# Design review: a minibinder against matrix metalloproteinase-19

The target is isoform 2 of matrix metalloproteinase-19, from Eutheria.

Target sequence: MGVTWDFSMSNGGPRGKTYAFKGDYVWTVSDSGPGPLFRVSALWEGLPGNLDAAVYSPRTQWIHFFKGDKVWRYINFKMSPGFPKKLNRVEPNLDAALYWPLNQKVFLFKGSGYWQWDELARTDFSSYPKPIKGLFTGVPNQPSAAMSWQDGRVYFFKGKVYWRLNQQLRVEKGYPRNISHNWMHCRPRTIDTTPSGGNTTPSGTGITLDTTLSATETTFEY

Starting binder sequence: MIAVTFQEYNKKGNYKLKMYLADDKKEADKIEKKLKKKGKKNIFQFEVDPDAFDEDDKKLFRPR

The two are predicted to dock like this:
């Protein structure tokens, strides 16, 4: 029995968890298997279901969600003022989004191409889109999700399978692999040190929105 | 253009991939020597398409 990611996956979202999205629902993904299902709007008030892509940036602590020609920005579970905004500078209906730690930019994927977006600058997109295979050899077109995982590796997902990049930015030998066999059944080797905070209720604990910790205010045109 | 990648461990025990870009093999070899002196592990060199990178990426990935 397999689990599929039909849509986006946010890497390192609120409280350091990875979230998987499907339709109107979201759940956490960990070595212990999937967490309970929640409606997307129950965790992120104001957010529609059926998202196209999601990405967490440890650089800014921003979470961006994309659907159609719109983008939402959150810090943890709180929407930033002025969102959603219209997505004007790249194609609408993105396939996936990825924070790439090497250059600290957000990759936005559509079809066979990508845009690299610097969250803190007015990115010049005049040379985009660029072909996915020109940078990430062996990655499929139209990935449904992408993420930098806590193991320091970059993963792409599509349908019931996924791909992992090696250090040469190429898909590793032996991929694609089935998501359900490799993500939902992995257990930590040292169980006694496993996190004790497996609370299923995402109450507002740990929302420490201090406006003094915000990045410099910028007015972005998306 | 040659990418020189290496790994570092972060606070949680997970490694992070890092990358420099060099114009040729000679420069890439110098970068690798410096990385080895700093104790960096899993150092690889491979050719990359310069058109896959922005101009600010090319500046960012220069060692200094």
């Amino acid at each position: 029995m397999g689990v599929t990611w039909d849509f986006s996956m946010s890497n390192g979202g609120p409280r350091g968890k990875t979230y998987a999205f499907k339709g109107d629902y979201v759940w956490t993904v960990s070595d212990s298997g999937p967490g309970p299902l929640f409606r997307v709007s129950a965790l992120w008030e104001g957010l529609p279901g059926n998202l196209d892509a999601a990405v967490y940036s440890p650089r800014t602590q921003w979470i961006h969600f994309f659907k159609g020609d719109k983008v939402w920005r959150y810090i943890n579970f709180k929407m930033s003022p002025g969102f959603p905004k219209k997505l004007n500078r790249v194609e609408p209906n993105l396939d996936a989004a990825l924070y790439w730690p090497l250059n600290q930019k957000v990759f936005l994927f559509k079809g066979s191409g990508y845009w690299q977006w610097d969250e803190l600058a007015r990115t010049d997109f005049s040379s985009y889109p660029k072909p996915i295979k020109g940078l990430f050899t062996g990655v499929p077109n139209q990935p449904s999700a992408a993420m930098s995982w806590q193991d320091g590796r970059v993963y792409f997902f599509k349908g019931k399978v996924y791909w992992r990049l090696n250090q040469q930015l190429r898909v590793e030998k032996g991929y694609p692999r089935n998501i359900s066999h490799n993500w939902m059944h992995c257990r930590p080797r040292t169980i006694d040190t496993t996190p004790s905070g497996g609370n299923t209720t995402p109450s507002g604990t740990g929302i420490t929105l201090d406006t003094t910790l915000s990045a410099t205010e910028t007015t972005f045109e998306y | 253009m040659i990418a020189v990648t290496f790994q570092e461990y972060n606070k949680k025990g997970n490694y992070k991939l890092k990358m420099y870009l060099a114009d040729d093999k000679k420069e890439a070899d110098k970068i690798e020597k410096k990385l080895k002196k700093k104790g960096k592990k899993n150092i690889f060199q491979f050719e990359v398409d310069p058109d896959a990178f922005d101009e600010d990426d090319k500046k960012l990935f220069r060692p200094r």

All structures here are computed rather than measured, so every effect on binding is a prediction.

## The binder's second helix and the loop before it

The first design makes the change D57R in the binder's second helix. D57 forms a salt bridge with target K105, and also rests against and hydrogen-bonds to target N103. Introduced into this binder, D57R is predicted to be a large setback for binding. The variant has no reliable placement on the target, probably because reversing the charge turns attraction to K105 into repulsion. The starting sequence remains the incumbent, the best design so far, on which each new design is built.

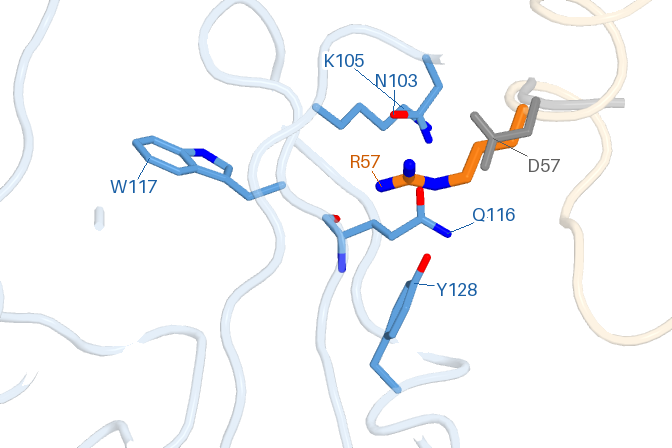
D57R overlaid on the incumbent's pose, with the old side chain gray, the new one orange and target residues, including N103, K105 and Q116, blue. Only one of the repeated predictions is pictured each time, with dashes for its possible hydrogen bonds; the text follows the consensus of the predictions, so the two can differ.

F53L alters the loop before that helix, where binder F53 lies against L135 in a target helix. The predicted effect on target engagement is a large reduction relative to the incumbent, and no dependable bound structure emerges. Leucine is still hydrophobic, so the result suggests that the size or flat shape of the ring matters. F53 stays.

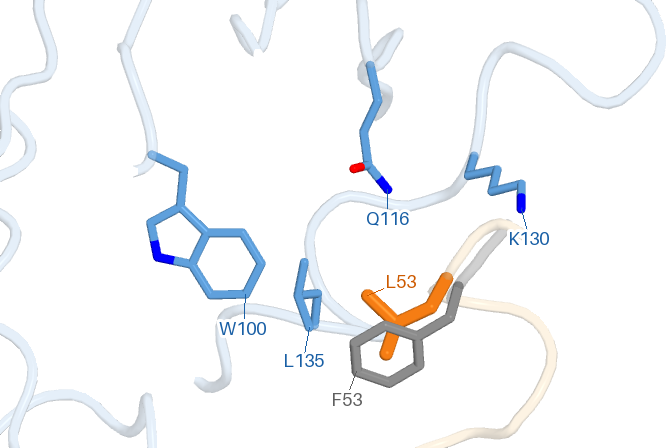
F53L with target W100, Q116, K130 and L135.

The next design combines L17T, A52W and D54L. L17, on the binder's second strand, contacts target L102 and Q167. In the loop, A52 touches target L135 and hydrogen-bonds through its backbone to target Y114, while D54 forms salt bridges with target K105 and K130 and both touches and hydrogen-bonds to target Y128. With all three in place, predicted binding is far weaker than for the incumbent, and the set is dropped. The pose is uncertain. Lost charge pairing, crowding by tryptophan and a smaller hydrophobic contact are all plausible causes that this design cannot separate.

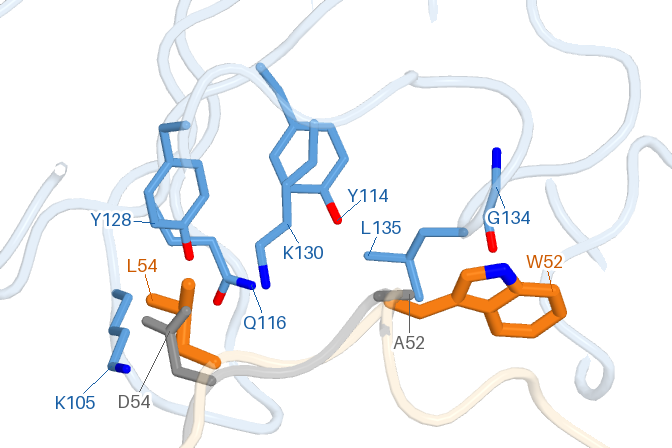
A52W and D54L overlaid on the incumbent's pose, near target K105, Y114, Y128, K130 and L135.

F61D replaces a ring on the binder's second helix that sits against target loop residues L102 and N103. The change is a large setback for modelled binding and is discarded. No trustworthy pose results, likely because a short, charged side chain cannot cover the target's leucine as phenylalanine does.

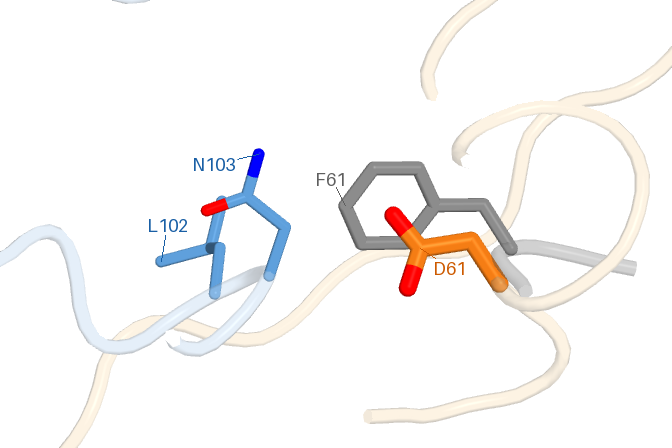
F61D overlaid on the incumbent's pose, beside target L102 and N103.

A52K changes only the loop alanine, which touches target L135 and makes a backbone hydrogen bond to target Y114. Computed target engagement is greatly reduced relative to the incumbent, so A52 stays. The new contacts cannot be read reliably. Lysine could in principle keep the backbone bond, which points to its side chain: it may be too long for the space, or be repelled by target K130 nearby.

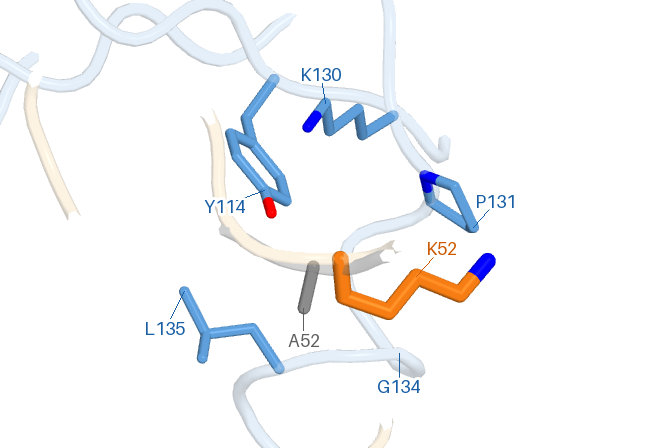
A52K overlaid on the incumbent's pose, near target Y114, K130 and L135.

## The first strand, the loop and the second helix

F6S removes a ring from the binder's first strand that only grazes target Q167. With F6S in place, binding is predicted to be stronger than for the incumbent, and this design takes its place. S6 also makes only marginal contact with Q167, and the differences appear elsewhere. Binder Y15 gains a backbone-to-backbone hydrogen bond with target D151 and loses its hydrogen bond to target R153. Binder N14 loses its bond to the backbone of target Q150, and binder D54 no longer rests against target Y128. The strands may settle differently, but the contacts do not clearly explain the gain.

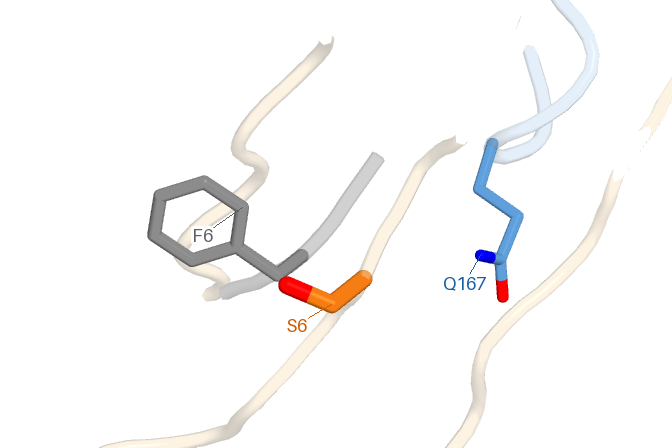
F6S with target Q167.

F53V puts a branched side chain in place of the loop ring that meets target L135. Introduced into this binder, it is a large predicted setback and is not kept. The bound arrangement is unresolved, as it is with leucine, strengthening the inference that a smaller aliphatic group cannot fill the ring's role.

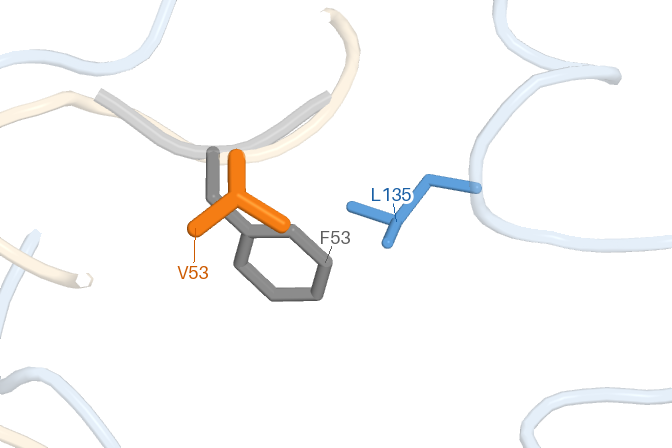
F53V with target L135.

D51E lengthens an acidic loop residue whose backbone hydrogen-bonds to target K130. Predicted target engagement is comparable to the incumbent's, and D51 is retained. E51 makes the same bond, presumably because a main-chain contact depends little on one extra methylene in the side chain.

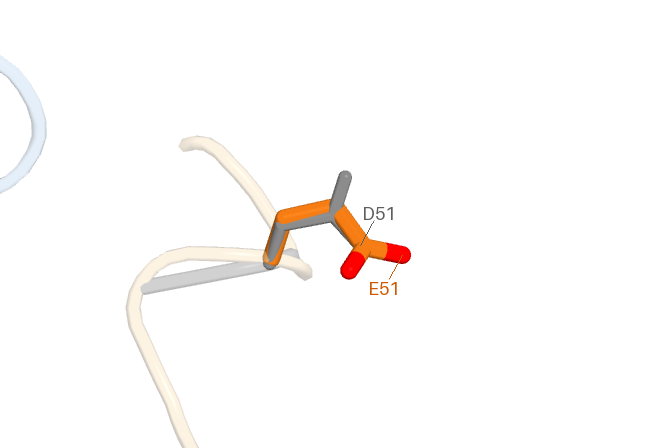
D51E, with no target residue close enough to be drawn.

D57Q swaps the helix aspartate for a longer, neutral amide. In the incumbent, D57 hydrogen-bonds to target N103 and Q116 and pairs with target K105. With D57Q in place, modelled binding is far weaker, and the change is rejected. Q57 still bonds to Q116 and lies against K105, and binder T5 gains contact with target Q167, but the salt bridge and the N103 bond are gone. Polarity alone appears insufficient here.

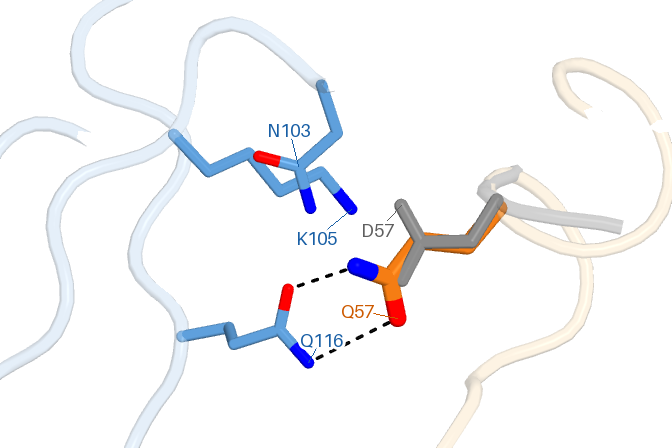
D57Q with target N103, K105 and Q116.

F61K places a positive charge where the helix ring covers target L102 and N103. It is predicted to be a large setback for binding, leaving no well-defined pose, and F61 stays. Since both aspartate and lysine fare badly, losing the hydrophobic ring is a likelier cause than the sign of the charge.

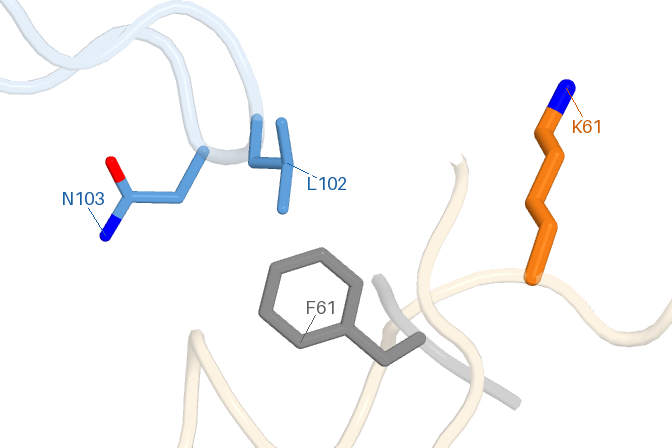
F61K overlaid on the incumbent's pose, beside target L102 and N103.

## Around target Q167 and K105

Q7R changes a residue on the binder's first strand that rests against target Q167. Computed target engagement improves relative to the incumbent, so Q7R is carried forward with F6S. R7 keeps the contact with Q167. Binder T5 now touches Q167 as well and hydrogen-bonds to it through its own backbone, while binder N14 regains its bond to the backbone of target Q150. The arginine shows no salt bridge, so the benefit may come from better seating of the strands.

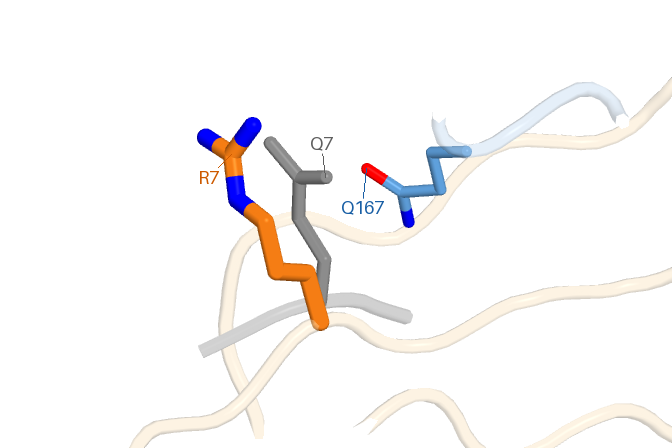
Q7R with target Q167.

R7E, F44Y and F53G come together. R7 and F44, on the binder's first and third strands, both touch target Q167, and F53 meets target L135. With these changes in place, binding is expected to be far weaker than for the incumbent, and none is kept. The binder cannot be placed with confidence. Removing the F53 ring is a natural suspect given the earlier replacements, but the other changes may contribute.

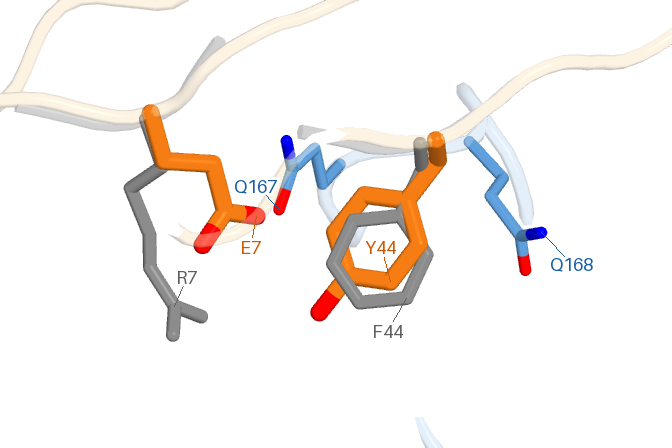
R7E and F44Y overlaid on the incumbent's pose, beside target Q167 and Q168.

D57G removes the helix side chain that links to target N103, Q116 and K105. Introduced into this binder, it is a large setback for predicted binding, with no credible pose, so D57 remains. Glycine may also loosen the helix, but the simplest explanation covering arginine, glutamine and glycine is loss of the carboxylate facing K105.

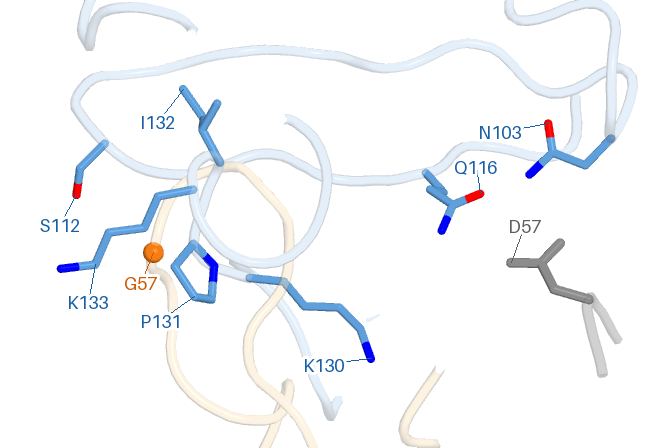
D57G overlaid on the incumbent's pose, with target residues including N103, Q116 and K130.

S6N revisits the first strand, where the binder's serine only brushes target Q167. Modelled target engagement is comparable to the incumbent's, and S6 is retained. Asparagine makes equally little contact. Either small polar residue seems acceptable at a position with so little direct part in the interface.

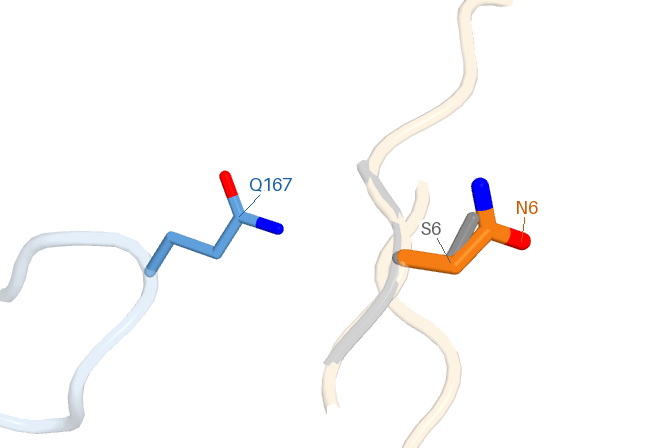
S6N with target Q167.

Another design combines R7M, D56E and L60E. Binder R7 contacts target Q167, while on the second helix D56 lies near the like charge of target D118 and L60 leans on target N103. With these in place, predicted binding is far weaker than for the incumbent, and the set is discarded. No reliable contacts are available. Glutamate at 60 may sacrifice packing and overload an already acidic helix, though the loss cannot be assigned to one change.

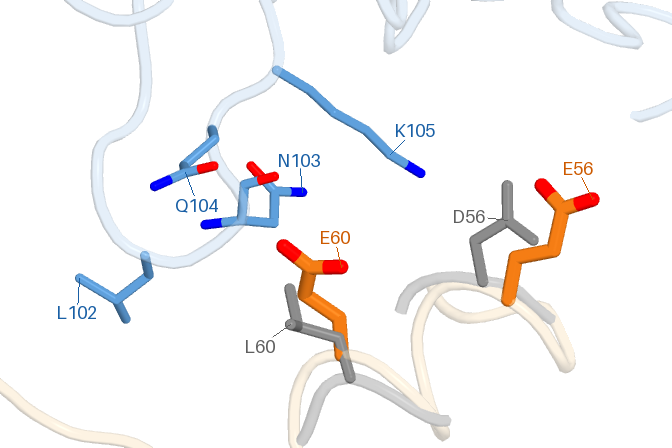
D56E and L60E overlaid on the incumbent's pose, near target L102, N103, Q104 and K105.

## The second and third strands and the tail

K16R, F44V and P63M are made together. Binder F44 lies against target Q167, whereas K16 on the second strand and P63 in the tail have no persistent target contact. Introduced into this binder, the set is a predicted improvement for binding and becomes the incumbent. V44 touches both target Q167 and Q168, R16 and M63 still make no lasting contact, and binder T5 loses its packing against Q167. Valine suits a strand and may fit this target loop better, but indirect effects of the other two changes cannot be excluded.

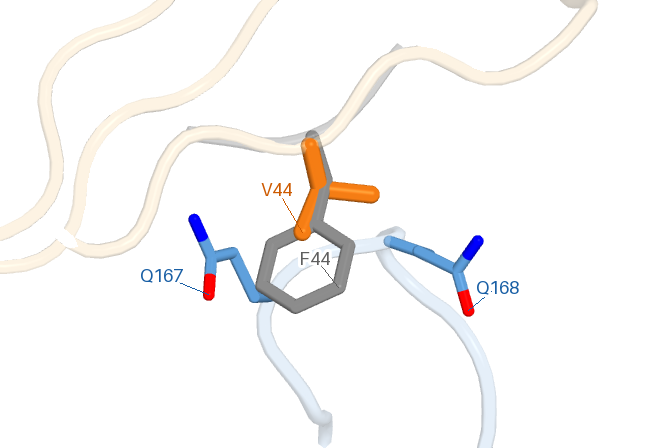
F44V with target Q167 and Q168.

## The whole interface

The best design overall carries F6S, Q7R, K16R, F44V and P63M. Its predicted binding is far better than that of the starting sequence, and its interface is modelled with confidence.

Final binder sequence: MIAVTSREYNKKGNYRLKMYLADDKKEADKIEKKLKKKGKKNIVQFEVDPDAFDEDDKKLFRMR

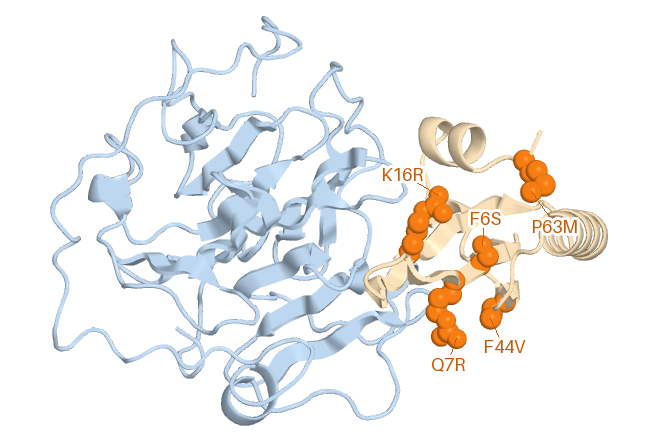
The whole final complex, with the target pale blue, the binder pale orange and side chains that differ from the start as orange spheres.

The predictions favor a binder that offers acidic side chains to target K105 and aromatic rings to two target leucines. Single changes give the clearest support to aspartate at binder position 57, reaching target K105, N103 and Q116, and to phenylalanine at 53 and 61, against target L135 and L102 respectively. Alanine is preferred over lysine at 52, suggesting a need for a small, uncharged residue. Binder D54 and D56 also pair with K105 in the final model, and binder L17 and L60 touch target L102 and N103 respectively. These are sensible to keep, although they are only changed in combinations.

The binder's strands, which meet target Q150 to R153 and Q167 to Q168 partly through backbone hydrogen bonds, leave more room for adjustment. There the predictions favor a small polar residue at 6, arginine over glutamine at 7, and valine at 44 when accompanied by R16 and M63. Loop position 51 accepts either acid. They argue against neutralizing or reversing the charge at 57, shrinking the ring at 53, placing lysine at 52, or trading the ring at 61 for a charged side chain.